A tryptophan in a short loop between two helices marked the site on this target, a helix-turn-helix protein from Alysiella filiformis. The binder was an antibody Fv, with VH and VL each numbered sequentially.

Target: MLKSHEIIKNLRLEKNWSQKDVAEKLNISVNGYSKMERGKSSINTERLNELAAIFDVSPHDLLPNDQNGNCLIIKGNNNNNQHSNFYHAPQDIVNEIEKLQLKIQYQEQLLQQQARELQNMQNLIDLLKQK

Starting Fv: VH: EVQLVESGGGLVQPGGSLRLSCAASGFDVSEYIVHWVRQAPGKGLEWVGWISVEDDVTDYADSVKGRFTISADTSKNTAYLQMNSLRAEDTAVYYCARLFPDKAYWGQGTLVTVSS VL: DIQMTQSPSSLSASVGDRVTITCRASQDIRKWLAWYQQKPGKAPKLLIYSGTSLQSGVPSRFSGSGSGTDFTLTISSLQPEDFATYYCQQEYNRLWTFGQGTKVEIK

That tryptophan, Trp17, lay between Asn16 and Ser18, with charged helices on either side and Asp56 nearby. All structures and outcomes here were computed, and none was measured. Each mutant was built on and compared with the reference, the best design up to that point.

The first mutant, VH Tyr32 to Lys with VL Arg94 to Ser, was predicted to bind far worse. The tyrosine had rested against target Lys20 and Asp21, while the arginine had formed a salt bridge with Glu14 and touched Asn16. The mutant could not be placed reliably, and either swap might have been responsible.

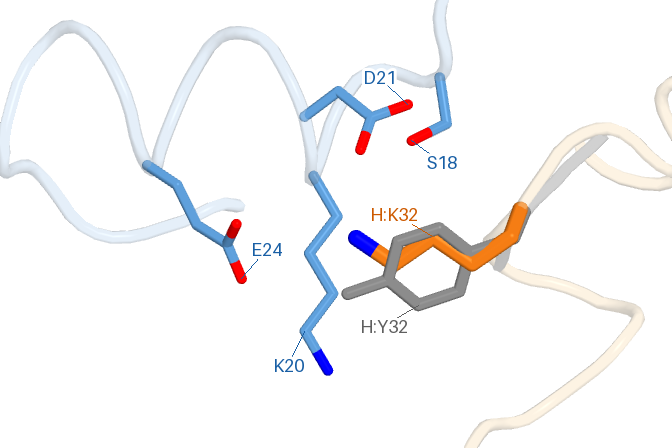
VH Tyr32 to Lys overlaid near target Lys20 and Asp21, with the old side chain gray, the new one orange and target residues blue. Throughout, dashed lines are the polar contacts of just the one model drawn; some don't hold up in repeat predictions, and the text doesn't count them.

Combining VH Ile33 to Asp, VH Glu54 to Gln and VL Glu91 to Asp also gave far worse predicted binding. Ile33 had lain against target Asn16 and Trp17, Glu54 had paired with Arg12, and Glu91 had only grazed Lys15. No dependable pose emerged, but neutral glutamine could not have kept the salt bridge.

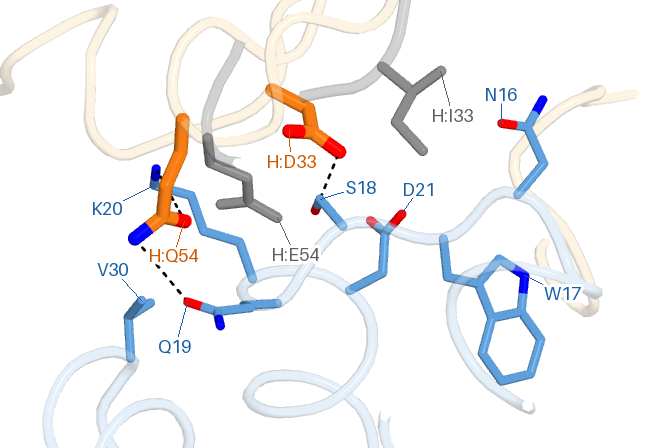
VH Ile33 to Asp and Glu54 to Gln, with target Asn16, Trp17 and Gln19.

VL Lys31 to Gly, alone, was predicted to bind far worse. The lysine had leaned on target Asp56. Glycine may have lost that support or loosened the loop, though the mutant's placement was too uncertain to tell.

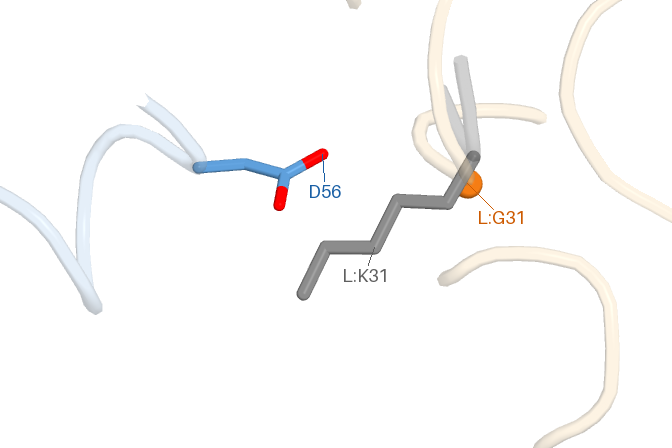
VL Lys31 to Gly, overlaid beside target Asp56.

Predicted binding fell sharply with VH Tyr32 to Met plus VH Asp102 to Thr. These swaps removed both the ring lying on target Lys20 and Asp21 and the charge paired with Lys25, leaving no trustworthy model.

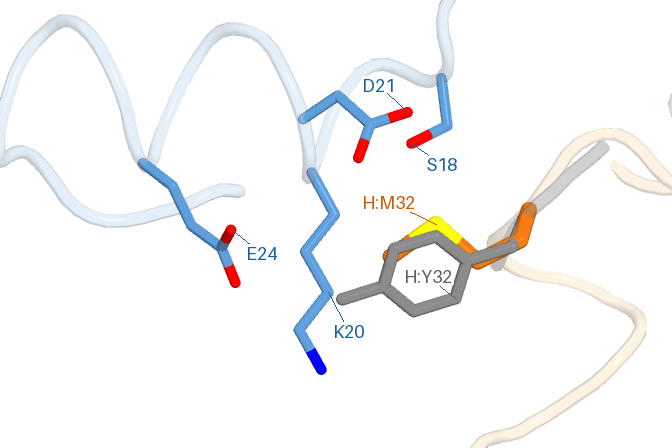
VH Tyr32 to Met, overlaid near target Lys20 and Asp21.

With VL Arg30 to His, the Fv was predicted to bind worse. Arginine had made a salt bridge with target Asp56 and a hydrogen bond to its backbone. The new pose was uncertain, but the shorter, mostly neutral histidine was probably a poor substitute.

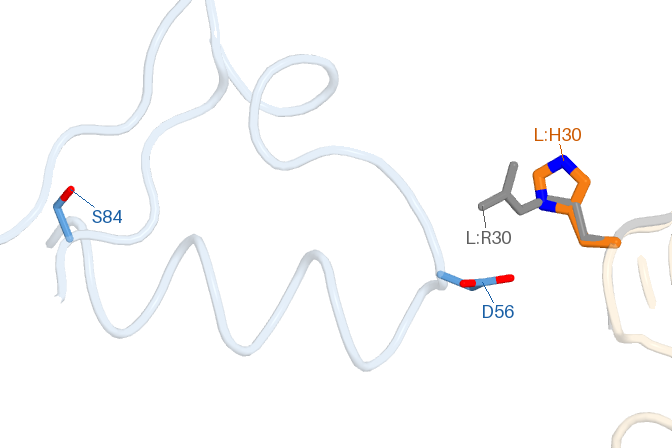
VL Arg30 to His, with target Asp56 and Ser84.

A mutant carrying VH Ile33 to Glu, VH Glu54 to Ser and VL Arg30 to Gln was expected to bind far worse. It gave up the charges facing target Arg12 and Asp56 and put an acid where isoleucine had met Trp17. It had no reliable pose, and the effects could not be separated.

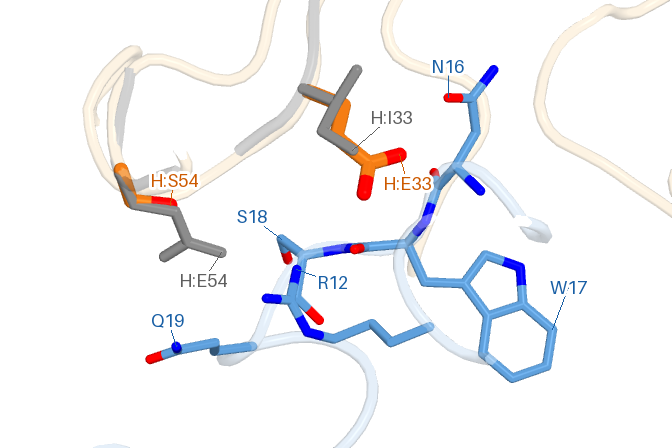
VH Ile33 to Glu and Glu54 to Ser, overlaid near target Arg12, Asn16 and Trp17.

VH Asp102 to Asn was predicted to bind far worse. Asparagine has nearly the shape of aspartate without its charge, so although no firm pose was found, the result suggested that the salt bridge to target Lys25 mattered.

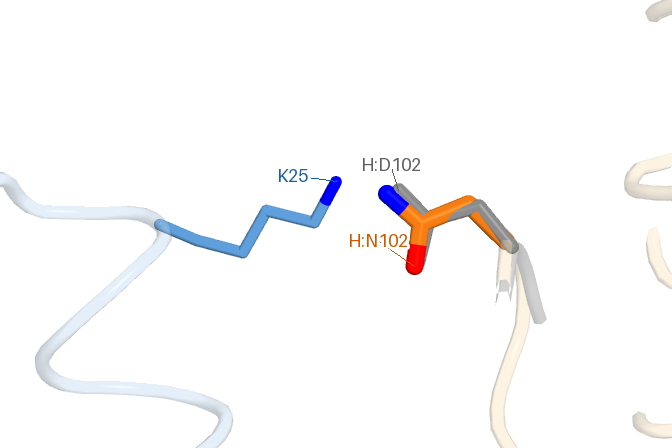
VH Asp102 to Asn, overlaid beside target Lys25.

VH Ile33 to Asn was predicted to bind better and became the reference. Where isoleucine had simply pressed against target Asn16 and Trp17, asparagine hydrogen-bonded to the backbone of both and touched Ser18. A loop's exposed backbone offers polar partners, which probably suited a small, neutral amide.

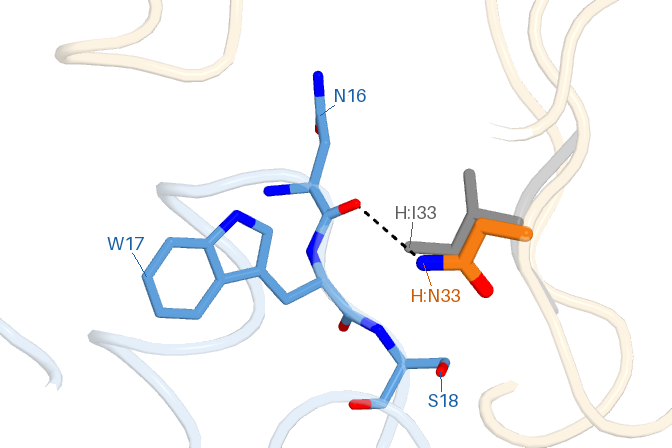
VH Ile33 to Asn, with target Asn16, Trp17 and Ser18.

Pairing VH His35 to Gly with VL Tyr92 to Phe improved predicted binding, and both swaps were kept. Glycine gave up histidine's contact with target Asn16, while phenylalanine retained the backbone hydrogen bond to Lys15. VH Asn33 lost its contacts with Trp17 and Ser18 but gained a hydrogen bond to Asn16, as VH Trp50 lost its own. Extra room may have allowed this rearrangement, but neither swap was tested alone.

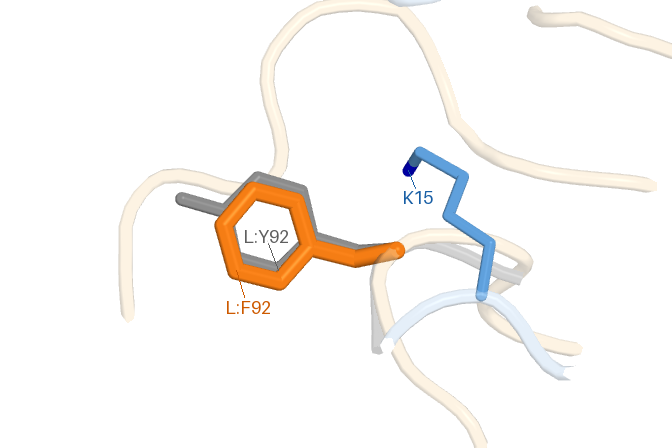
VL Tyr92 to Phe, beside target Lys15.

Three VH swaps together, Asn33 to Glu, Arg98 to Ile and Phe100 to Trp, were predicted to bind far worse. Asn33 had bonded to target Asn16, Arg98 had scarcely reached Asp21, and Phe100 had fitted against Trp17, Asp21 and Lys25. A lost amide or an oversized ring could have been the cause, but there was no credible pose to check.

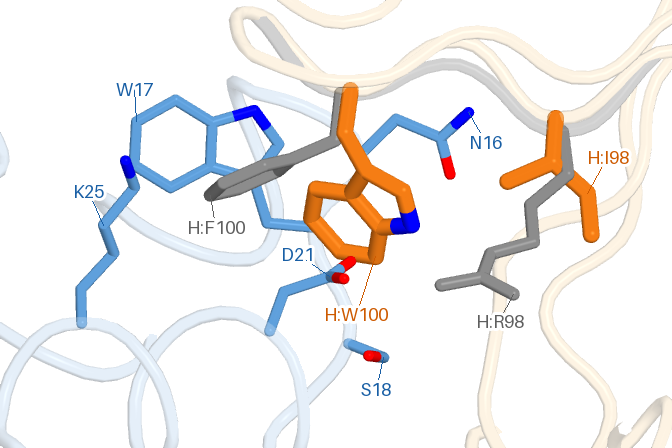
VH Phe100 to Trp and Arg98 to Ile, overlaid near target Trp17, Asp21 and Lys25.

For VH Glu54 to Leu with VH Asp55 to Ala, the prediction was far worse binding. Both acids had formed salt bridges with target Arg12, and Glu54 had also bonded to the Gln19 backbone. Nonpolar side chains could do neither, which may explain why the mutant found no clear placement.

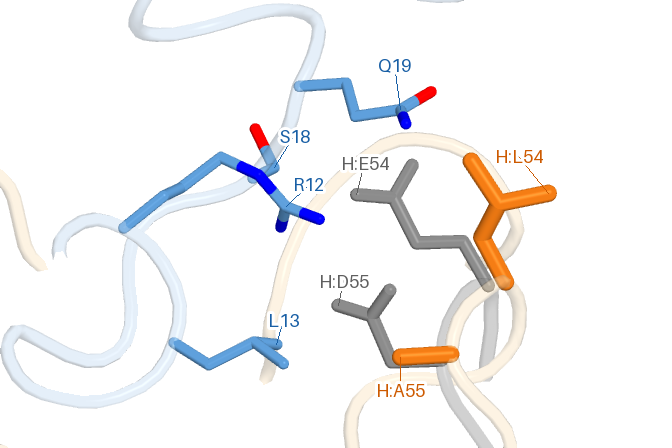
VH Glu54 to Leu and Asp55 to Ala, with target Arg12, Leu13 and Gln19.

VL Trp32 to Tyr was predicted to bind far worse. The tryptophan had spanned target Lys15, Trp17, Phe55 and Asp56. A smaller ring presumably covered this patch less well, although the model was too unsure to show it.

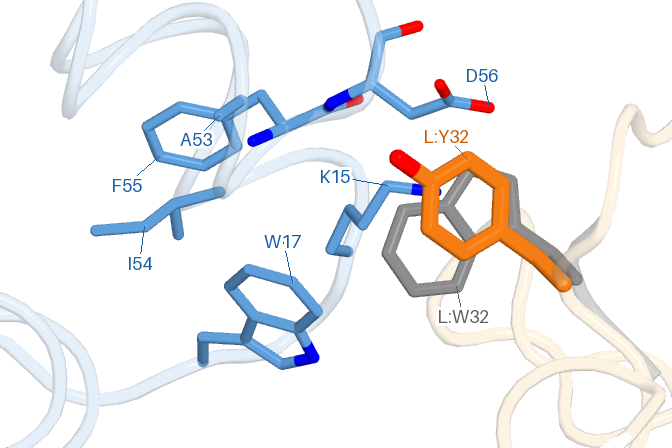
VL Trp32 to Tyr, overlaid among target Lys15, Trp17, Phe55 and Asp56.

The combination of VH Asp28 to Ser, VH Trp50 to Gly and VL Trp96 to Tyr was predicted to bind better and became the reference. Position 28 had no lasting target contact before or after, and Gly50 gave up the contact with target Asn16. Trp96 had only brushed Asn16, whereas Tyr96 hydrogen-bonded to it and to the Lys15 backbone. VL Arg94 also gained a bond to the Leu13 backbone. Less bulk may have let these polar groups meet, though no single swap could be credited.

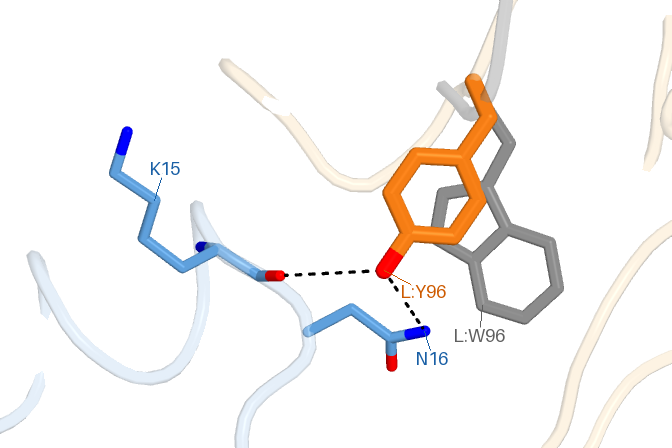
VL Trp96 to Tyr, with target Lys15 and Asn16.

Changing VL Arg94 to His made predicted binding far worse. Histidine kept the backbone-to-backbone bond with target Glu14 and still touched Asn16, but the hydrogen bonds to Asn16 and the Leu13 backbone disappeared. Arginine's reach and hydrogen-bond donors seemed to be what counted.

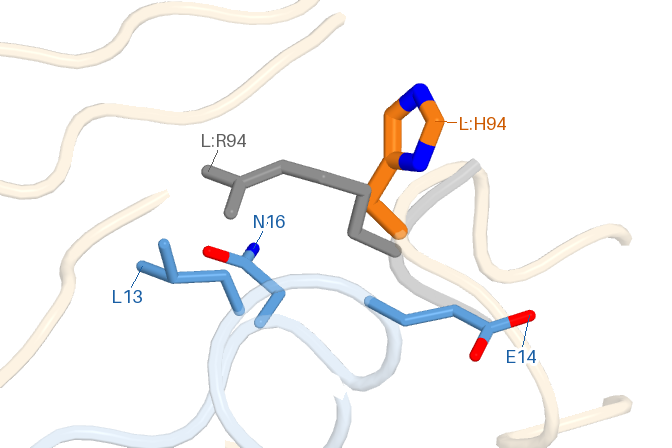
VL Arg94 to His, overlaid near target Leu13, Glu14 and Asn16.

VH Glu31 to Ser with VL Trp32 to Asn was expected to bind worse. Serine kept the backbone bond to target Ser18 but lost the salt bridge to Lys20. Asparagine hydrogen-bonded to Lys15 and Asp56 but no longer covered Trp17 and Phe55, and VL Phe92 lost its bond to Lys15. The new polar contacts apparently did not repay these losses.

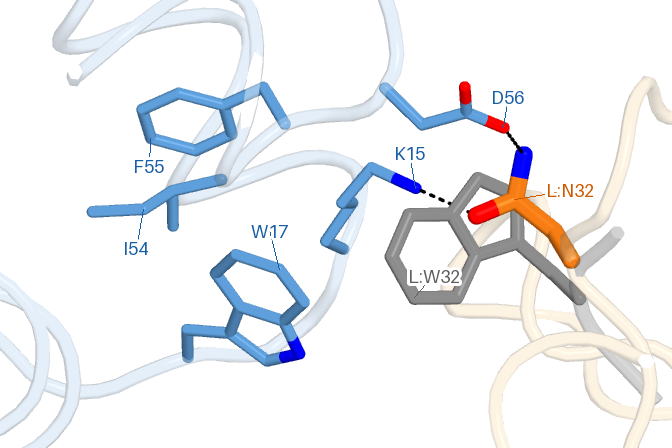
VL Trp32 to Asn, with target Lys15, Trp17, Phe55 and Asp56.

Worse binding was predicted for VH Tyr32 to Arg, VL Trp32 to Tyr and VL Phe92 to Lys together. VH Tyr32 had by now been hydrogen-bonding to target Glu24. Arginine formed salt bridges with Asp21 and Glu24, but sat near the like charge of Lys20. The VL tyrosine bonded to Lys15 and the Phe55 and Asp56 backbone while losing Trp17, and Lys92 lost the backbone bond to Lys15. Any of these costs might have outweighed the gains.

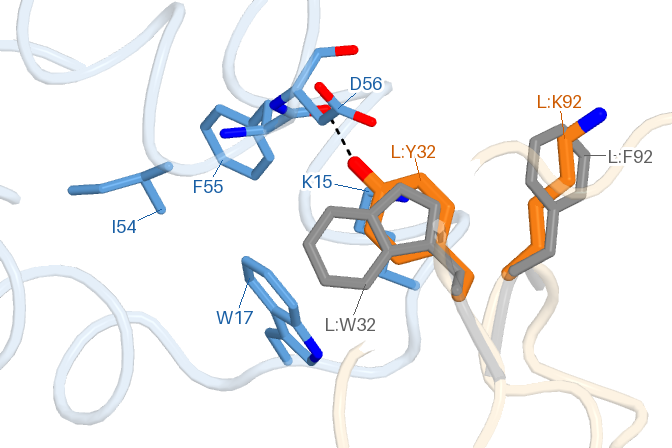
VL Trp32 to Tyr and Phe92 to Lys, with target Lys15, Trp17, Phe55 and Asp56.

VL Arg94 to Tyr was predicted to bind far worse and yielded no dependable pose. Like histidine, a rigid ring probably could not reproduce arginine's bonds to target Leu13 and Asn16.

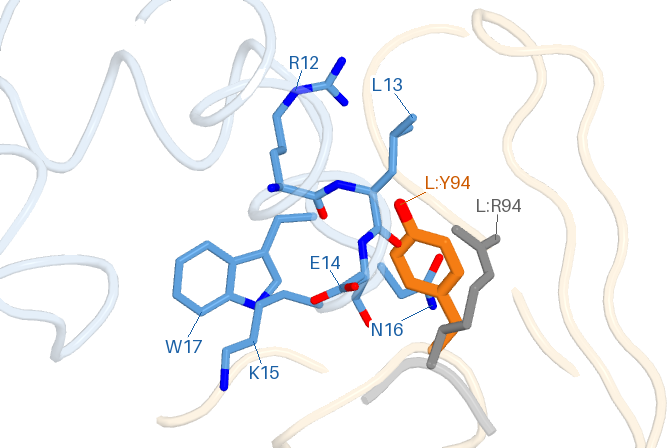
VL Arg94 to Tyr, overlaid near target Leu13, Glu14 and Asn16.

The best design therefore carried Ser28, Asn33, Gly35 and Gly50 in VH, with Phe92 and Tyr96 in VL. It had a confidently modelled interface and was predicted to bind far better than the starting Fv.

Final Fv: VH: EVQLVESGGGLVQPGGSLRLSCAASGFSVSEYNVGWVRQAPGKGLEWVGGISVEDDVTDYADSVKGRFTISADTSKNTAYLQMNSLRAEDTAVYYCARLFPDKAYWGQGTLVTVSS VL: DIQMTQSPSSLSASVGDRVTITCRASQDIRKWLAWYQQKPGKAPKLLIYSGTSLQSGVPSRFSGSGSGTDFTLTISSLQPEDFATYYCQQEFNRLYTFGQGTKVEIK

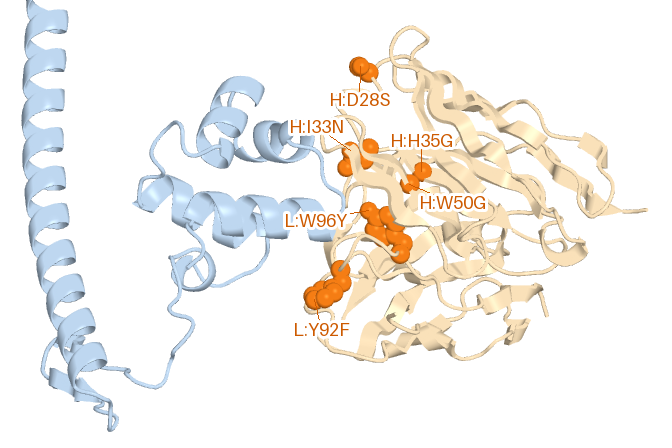
The final complex, with the target pale blue, the Fv pale orange and side chains that differ from the start as orange spheres.

Overall, the predictions favored hydrogen-bonding side chains around target Asn16 and the neighboring backbone: an amide at VH 33, arginine at VL 94 and, within a combined change, tyrosine at VL 96 with less bulk at VH 35 and 50. Target Trp17 was covered by VL Trp32, VH Phe100 and VH Pro101, and every mutant replacing either aromatic residue was predicted to bind worse.

Around that center, the predictions favored keeping acids at VH 54 and 55 for target Arg12 and at VH 102 for Lys25, with VL Arg30 and Lys31 beside Asp56. VH Glu31 and Tyr32 served Lys20 and Asp21, though they were only changed in combinations. The swaps to avoid were those that neutralized these charges, shrank VL Trp32 or put a ring at VL 94, and probably those that placed an acid at VH 33.